The surface that this binder covered was a mostly helical face of a hemerythrin family protein from Bacillota, lined with aliphatic and aromatic side chains and dotted with polar ones. The binder was a 75-residue miniprotein with three helices. All structures and binding effects described here were computed, and none was measured.

Target sequence: MAIKWNETLAVGVSEIDEQHRGLFDMLSRLLEACNQGKGKETVGSMIDFLEDYAAKHFSSEEKLQIASGYPQYKAHQGMHREYLQNVAGLRAKLEEQGPTLSFVITVNKTVVDWITNHIKKADRELGQHLQSKSK

Starting binder: QEQSEEEKEILQKLAEENMELAEELAEEAKSGGSGGPFFPIMMIIFQILLIAMVQGNPELAEEIFERFMRALQSQ

Predicted complex (target, then binder):
Amino acid sequence: MAIKWNETLAVGVSEIDEQHRGLFDMLSRLLEACNQGKGKETVGSMIDFLEDYAAKHFSSEEKLQIASGYPQYKAHQGMHREYLQNVAGLRAKLEEQGPTLSFVITVNKTVVDWITNHIKKADRELGQHLQSKSK
Amino acid sequence: QEQSEEEKEILQKLAEENMELAEELAEEAKSGGSGGPFFPIMMIIFQILLIAMVQGNPELAEEIFERFMRALQSQ
């Protein structure tokens, strides 16, 4: 199975589209590692990529918030820093526990809980703000 | 170890829950039209791949990616 970036997925913003292409490149590498029986050995690289990608994504999103005058910018930025701190802790836990079931559950809780809270309160509000400004 | 079947069930259920959340977010994004919740969806997909990597289960990893790509392309 070949994993390929599809240009219909592009949103038309060069910085964002490059970040999305990087995600698909990493997905392809992770799938191939799993197919070769090297999944557990690759978990560290996956966590490192997630930290780097989140930092880049948040930086791009914060630029949009500043440019559009989003009034809750500082609160949203605070939530981004909290997430990055939580993700940084995951690398240390991987080194302590290894890629165990307990580690997987911890990562899932950290990522999913943050995503659902962030969507409900911050990202949804930002999206509506940006849409109203684009008029 | 002797808990491997139980661990497999826990991981499989977790993967299904994450996939359902990703599909719900993808459906919501269709009405938005811009790069709405792309980041959250991708983070959930990475989480499911983590499960597949820890299990040594490449069939799950391929299934998740195919379902995700199909959902994105159905726009």
């Amino acid at each position: 199975m070949a994993i390929k970036w599809n240009e219909t997925l592009a949103v038309g913003v060069s910085e964002i589209d490059e970040q999305h292409r990087g995600l698909f490149d990493m997905l392809s590498r992770l799938l191939e590692a799993c197919n070769q029986g090297k999944g557990k050995e690759t978990v560290g690289s996956m966590i490192d990529f997630l930290e780097d990608y989140a930092a880049k994504h948040f930086s791009s999103e914060e630029k949009l918030q500043i440019a559009s005058g989003y009034p809750q910018y500082k609160a949203h930025q605070g939530m981004h820093r909290e997430y990055l701190q939580n993700v940084a802790g995951l690398r240390a836990k991987l080194e302590e526990q290894g890629p165990t079931l307990s580690f997987v559950i911890t990562v899932n809780k950290t990522v999913v809980d943050w995503i659902t809270n962030h969507i409900k309160k911050a990202d949804r509000e930002l999206g509506q703000h940006l849409q109203s400004k684009s008029k | 170890q002797e808990q491997s079947e139980e661990e497999k069930e826990i991981l499989q259920k977790l993967a299904e829950e994450n996939m359902e959340l990703a599909e719900e977010l993808a459906e919501e994004a269709k009405s938005g039209g811009s790069g709405g919740p792309f980041f959250p969806i991708m983070m959930i997909i990475f989480q499911i791949l983590l499960i597949a990597m820890v299990q040594g289960n490449p069939e799950l990893a391929e299934e998740i990616f195919e379902r995700f790509m199909r959902a994105l392309q159905s726009q």

Each design added mutations to the best binder so far, called the parent, and was compared with it. Mutations always refer to the binder.

## Design 1: F46Y, L49R, E66S

The prediction for F46Y, L49R and E66S was a large setback, with no reliable bound structure. In the parent, F46 sat on helix 2 amid the target's L23, M26, L27, L30, M46, F49 and L50. Binder L49 lay against target L30, and binder E66 against target M1. Putting a hydroxyl and a charge into such oily surroundings may have been costly, though no single mutation could be blamed.

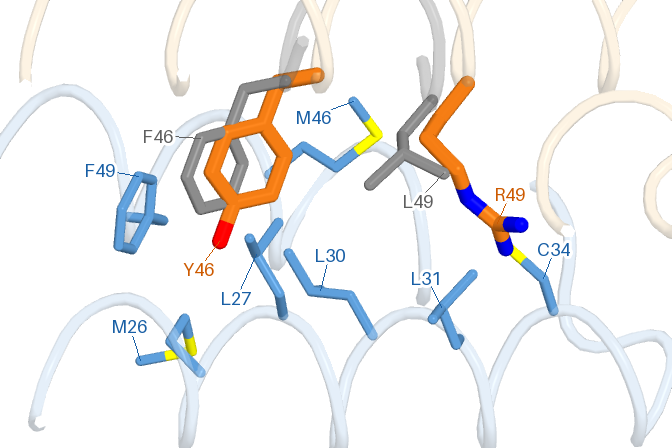
F46Y and L49R near target M26, L27, L30, M46 and F49, with old side chains in gray, new ones in orange and target residues in blue. Each close-up shows one of several predicted models, with close polar atoms joined by dashes; the text follows the consensus of the predictions, so the two can differ.

## Design 2: E7R, I51F

E7R and I51F gave what was likely a poorer binder than the parent. Binder E7, on helix 1, had rested against target L101, while I51, on helix 2, only grazed target V104. The charge reversal or the bulkier ring could have been responsible, but the modelled complex was too uncertain to say.

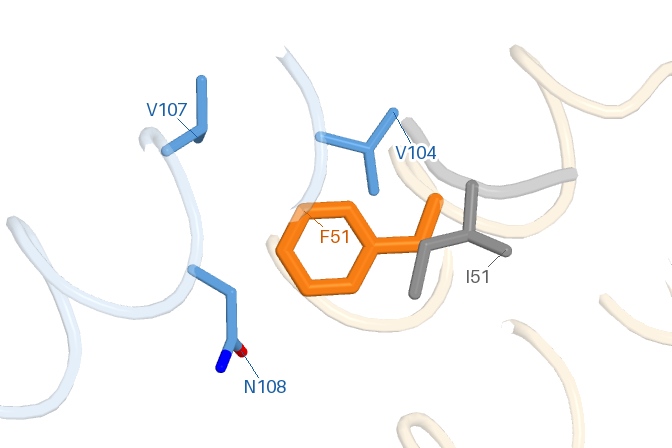
I51F beside target V104, V107 and N108.

## Design 3: L49I, E62D, E66N

L49I, E62D and E66N probably left the binder holding the target about as tightly as before. Binder I49 kept target L30 and added L27, and N66 still met target M1. On helix 3, the shorter D62 lost the glutamate's hydrogen bond to target N35, which suggested that this bond was dispensable. The starting binder remained the parent.

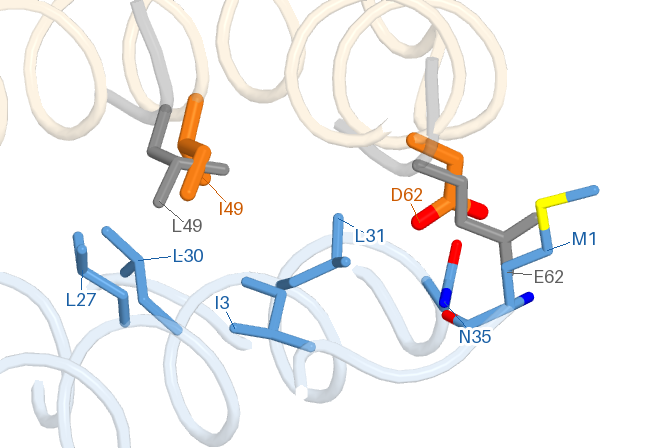
L49I and E62D with target M1, I3, L27, L30, L31 and N35.

## Design 4: I10F, L14S, Q47N

In silico, affinity declined with I10F, L14S and Q47N, and the binder could not be placed with confidence. Its I10 had touched target L101, and its L14 target N108. Binder Q47 had lain along target V107 and N108 and hydrogen-bonded to the backbone of V104. Asparagine may have been too short to do the same, but the helix 1 mutations could also have mattered.

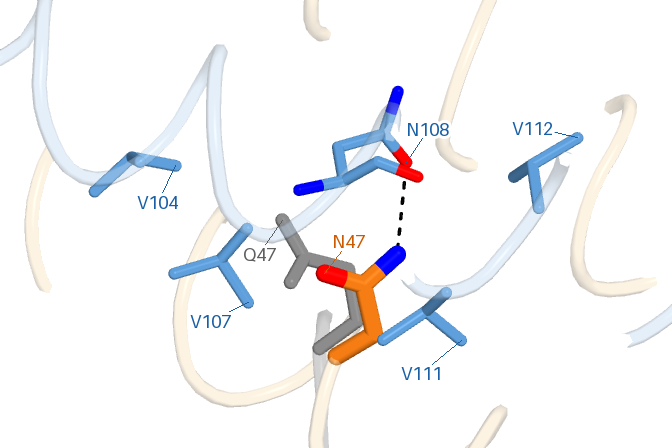
Q47N among target V104, V107, N108, V111 and V112.

## Design 5: L14F, F38M

L14F with F38M was predicted to reduce affinity. The new ring at binder position 14 met target I105 instead of N108. Near the start of helix 2, M38 kept target H20 but lost L23, and binder F65 also came away from target L27. Either mutation might have disturbed the fit.

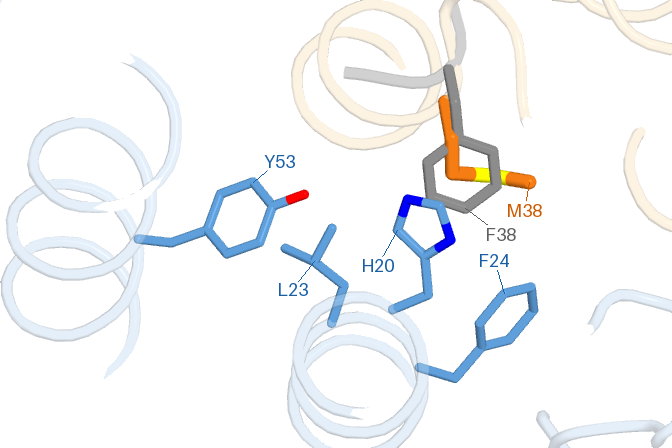
F38M near target H20, L23, F24 and Y53.

## Design 6: L11T, L21E

The computed verdict on L11T and L21E was a neutral change. Binder T11 stayed on target L101 and exchanged V104 for I105. Binder E21 gave up the leucine's contact with target T116 and formed a salt bridge with K120. This side of helix 1 seemed to accept some polarity, but the parent stayed as it was.

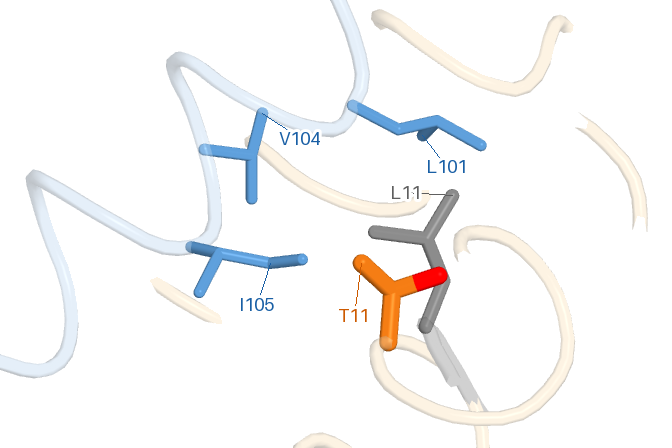
L11T beside target L101, V104 and I105.

## Design 7: L21F, G36F

L21F and G36F made a likely better binder than the parent. Where binder L21 had touched target T116, the phenylalanine lay across V112 and I115, a hydrophobic patch well suited to a flat ring. Binder F39 also picked up target W114. Loop position 36 had no lasting contact before or after, so F21 offered the simpler explanation, although it was not tested alone. Both mutations were carried forward.

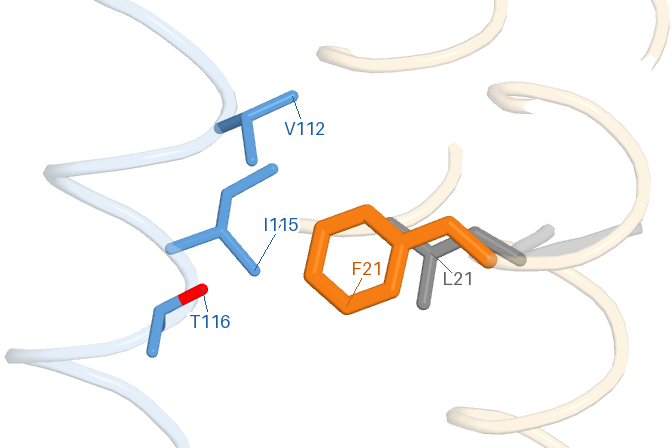
L21F with target V112, I115 and T116.

## Design 8: L49M, M53I, E66S

L49M, M53I and E66S probably tightened binding. Binder L49 had only brushed target L27 and L30 in this parent, whereas the flexible methionine settled against L30. The branched I53 kept target G39 and V43, gained K40, and let go of L30, T42 and M46. Binder S66 lost target M1. A better fit along helix 2 was a plausible cause, and all three mutations entered the parent.

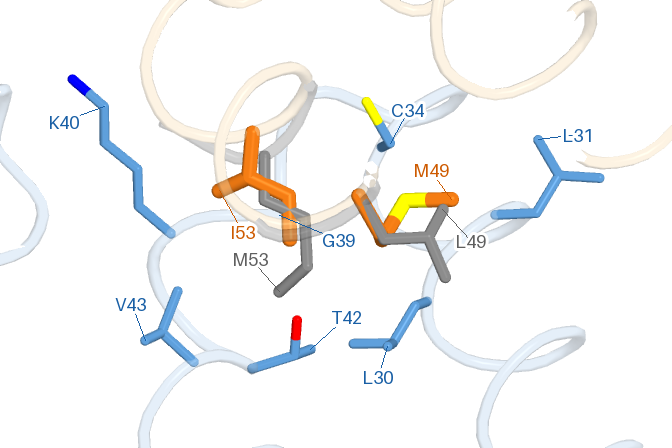
M53I and L49M near target L30, G39, K40 and V43.

## Design 9: E7D, L50Q

With E7D and L50Q, modelled affinity fell far below the parent's. Binder D7 still touched target L101. Binder L50 had filled a hollow made by target V43, M46, F103, V104 and V107, and glutamine lost V43 and F103. Nearby, binder Q47 lost its hydrogen bonds to target V104 and N108. Burying an amide among nonpolar side chains was the likeliest problem.

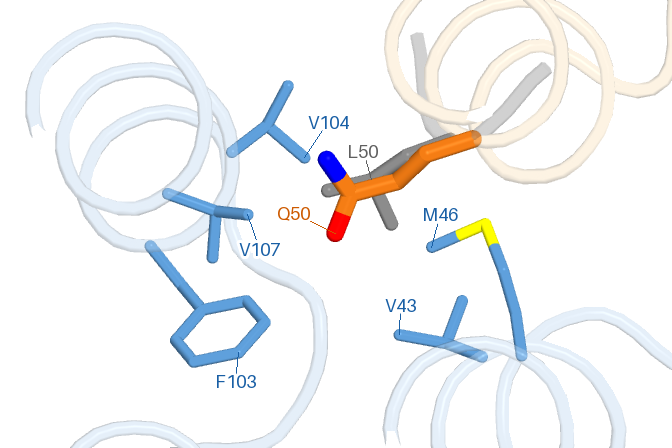
L50Q among target V43, M46, F103, V104 and V107.

## Design 10: Q47L, M49L

In the modelled complex, Q47L with M49L was affinity-neutral. Binder L47 could not make the glutamine's hydrogen bonds to target V104 and N108, but it stayed against V107 and N108 and reached V111 in place of V112. Binder L49 touched target L27 rather than L30. Hydrophobic contact may have made up for the lost bonds. Neither mutation was kept from this design.

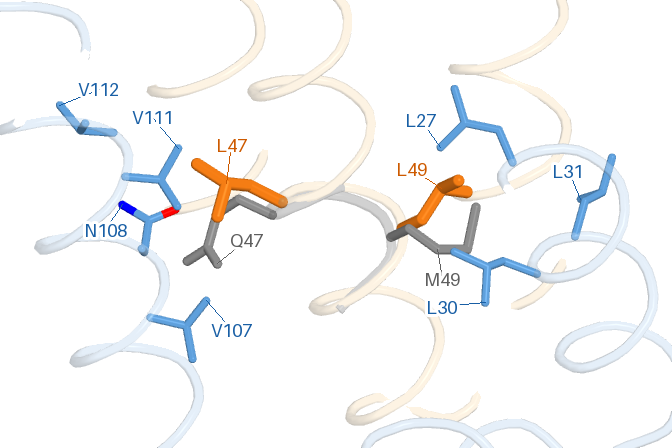
Q47L and M49L with target L27, L30, V107, N108 and V111.

## Design 11: L11W, F21W

L11W and F21W amounted to a predicted setback. Binder W11 touched the same target residues as the leucine had, L101 and V104. Binder F21 had rested on target V112 and T116, but W21 only skimmed T116 and K120. The larger indole apparently fitted this patch less well than a phenyl ring.

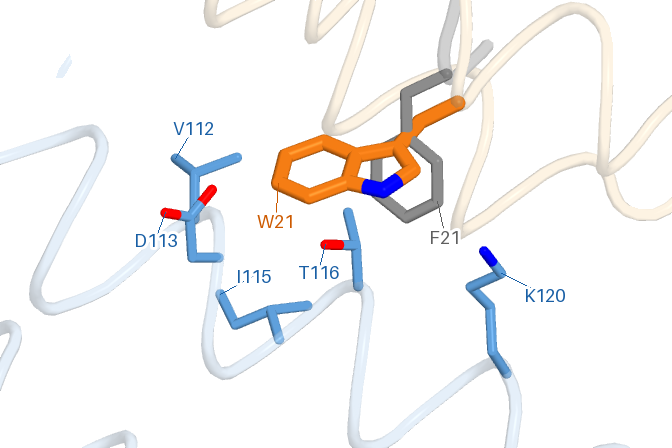
F21W near target V112, I115, T116 and K120.

## Design 12: L11D, Q47K, V54I

L11D, Q47K and V54I yielded a likely much poorer binder, with no dependable bound model. The mutations put a negative charge where binder L11 had met target L101 and V104, and a positive one where Q47 had lain beside target V107 and V112. Charges shed water reluctantly, which could explain the loss. Binder I54 also added bulk where valine had touched target P99, T100 and V104.

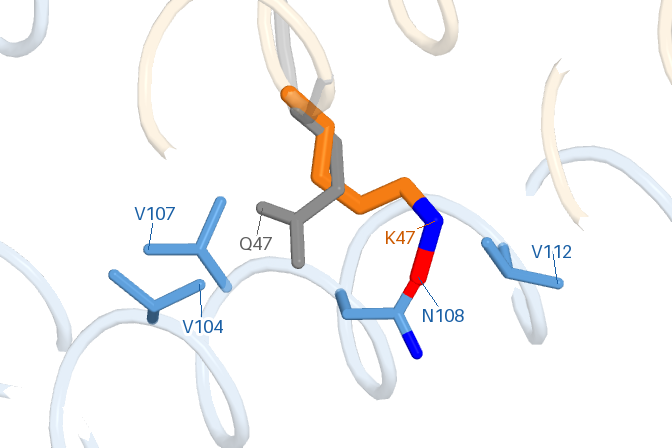
Q47K beside target V104, V107, N108 and V112.

## Design 13: M43Q, Q47L

M43Q and Q47L probably strengthened the binder's hold. Binder M43 had sat among target L50, Y53, V111 and I115, while glutamine instead hydrogen-bonded to target Y83. Binder L47 again traded hydrogen bonds for nonpolar contact, touching target V107, N108 and V111, and binder P40 and I44 gained target I115.

Since Q47L had been neutral alongside M49L, the new bond to the tyrosine was a tempting explanation, but the two mutations may have worked together. Both were carried forward.

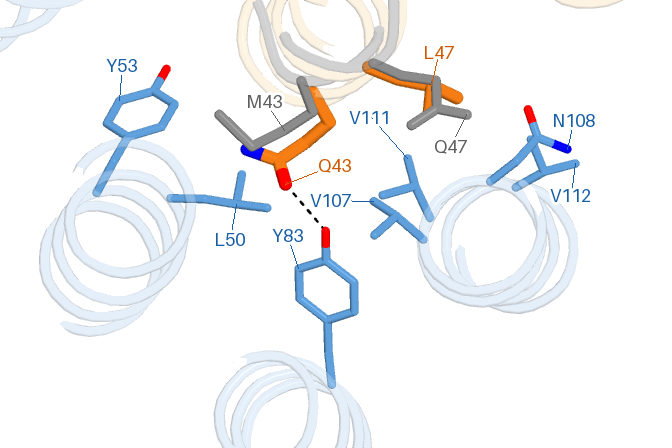
M43Q and Q47L with target Y53, Y83, V107, N108 and V111.

## Design 14: L11P, P58L, F65R

Computed affinity dropped steeply with L11P, P58L and F65R. On helix 3, binder F65 had covered target I3, F24, L27, S28 and L31. Arginine kept I3 and L31 and reached A2, but left the rest. Binder P11 lost target V104, and its neighbors E7 and I10 lost L101, as might happen if proline distorted helix 1. Binder L58 retained target C34 and N35, making it the least obvious suspect.

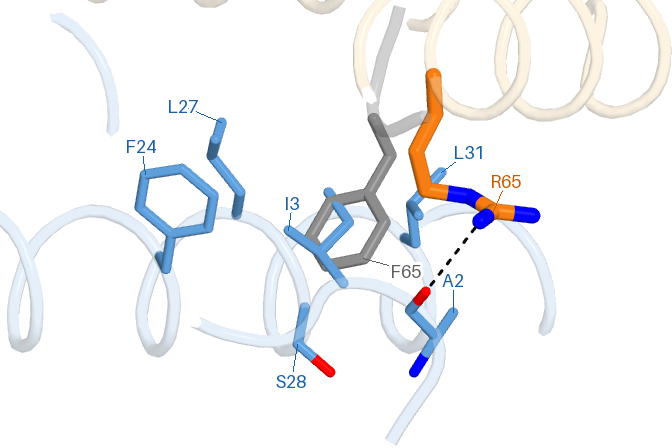
F65R near target I3, F24, L27, S28 and L31.

## Design 15: L50Y, N57L

L50Y with N57L was predicted to reduce affinity greatly, and the binder shifted on the target. Its Y50 kept target V43 and M46 and reached L30, but left F103, V104 and V107. In the loop, binder L57 lost the asparagine's faint contact with target C34. Tyrosine was probably too large for the hollow that leucine had filled, and, like glutamine, it brought a polar group.

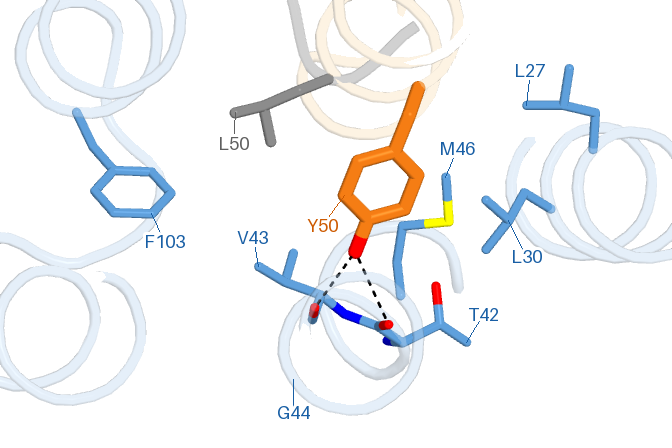
L50Y among target L27, L30, V43, M46 and F103.

## Design 16: I10T, M19A, F68V

The computed result for I10T, M19A and F68V was a setback. Binder T10 still touched target L101, and position 19 had no consistent contact either way. On helix 3, binder F68 had reached target L23, F24 and L27, all of which valine lost. The uncovered hydrophobic patch was the most visible explanation.

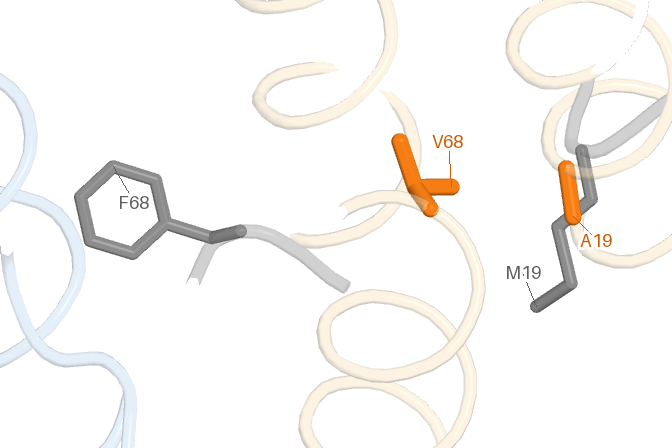
F68V and M19A, with the old binder laid onto the new pose and no target residue close enough to be drawn.

## Design 17: N18L, L47A, F68W

N18L, L47A and F68W produced a likely far weaker binder. Binder L18 could not make the asparagine's hydrogen bond to target N108, and A47 fell short of target V107, N108 and V111. Binder W68 lost target L23, F24 and L27, just as valine had, which suggested that the site needed a particular shape more than sheer bulk. Any of these losses could have contributed.

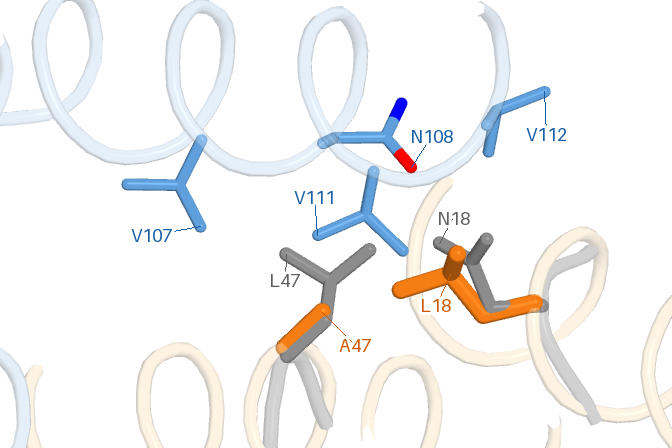
L47A and N18L near target V107, N108, V111 and V112.

## Design 18: I51F, Q75L

I51F and Q75L probably loosened binding a great deal. Binder F51 pressed against target V104 and N108, where isoleucine had only grazed V104, and the terminal L75 lost the glutamine's contact with target H20. Binder I44 and I45 came away from target I115 and L27. The contacts did not readily explain so large a drop, though I51F had also featured in the setback of design 2.

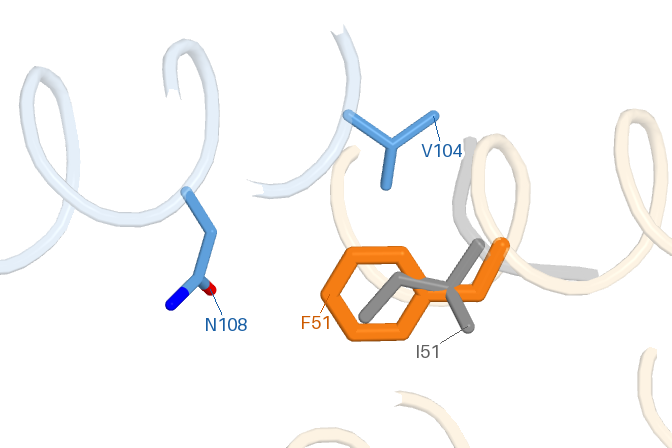
I51F beside target V104 and N108.

## Design 19: G32E, F38M

In silico, G32E and F38M improved affinity over the parent. Position 32, on helix 1, made no lasting target contact as either residue. Binder F38 had lain against target H20 and L23, while methionine only brushed H20 and Y53, so the contacts did not explain the gain. Glutamate favors a helix more than glycine does and may have steadied the binder. F38M had accompanied a loss in design 5, leaving its own effect unclear. Both mutations were kept.

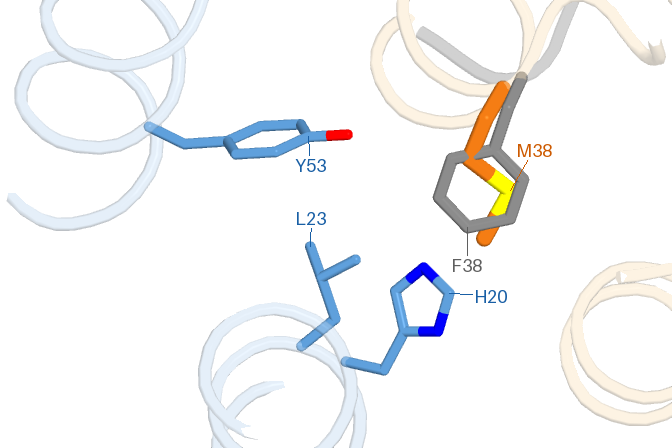
F38M near target H20, L23 and Y53.

## What the predictions favored

Design 19 was the best overall, with a confidently modelled interface and far better predicted binding than the start. It carried L21F, G32E, G36F, F38M, M43Q, Q47L, L49M, M53I and E66S.

Final binder: QEQSEEEKEILQKLAEENMEFAEELAEEAKSEGSGFPMFPIMQIIFLIMLIAIVQGNPELAEEIFSRFMRALQSQ

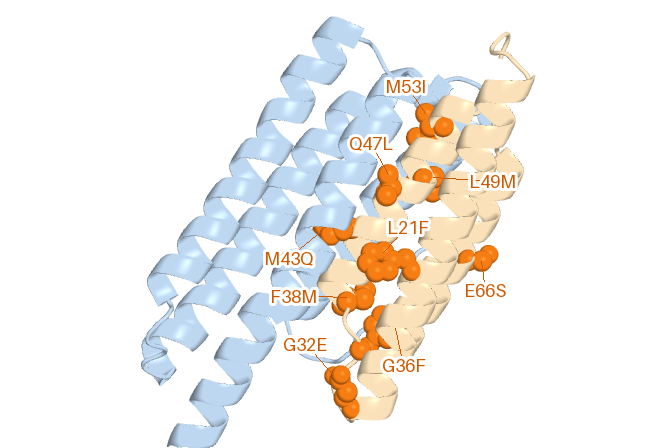
The final complex, with the target in pale blue, the binder in pale orange and the side chains that differ from the start as orange spheres.

The predictions favored a largely hydrophobic helix 2 at the center of the interface. Binder F39 lay among the target's Y53, H57, F58 and W114, F46 in the pocket around target L23, L27 and M46, and L50 between target V43, F103 and V107. Position 49 accepted leucine, isoleucine or methionine beside target L27 and L30. Position 47 suited leucine or glutamine, both long enough to lie along target V107 and N108.

The flanking helices did best with phenylalanine: binder F21 over target V112 and I115, and F65 and F68 over target F24 and L27. Polar groups fitted where they had a partner, as binder Q43 had in target Y83 and binder N18 in target N108.

Most mutations were tested in groups, so the warnings remained inferences. The predictions went against polar or charged replacements at binder positions 46, 49, 50 and 65, and against a charge or a short side chain at 47. They also disfavored aspartate or proline at 11, phenylalanine at 51, tryptophan at 21 or 68, and valine at 68. On this target, the favored side chains matched the size of each hydrophobic patch, and extra bulk did not reliably help.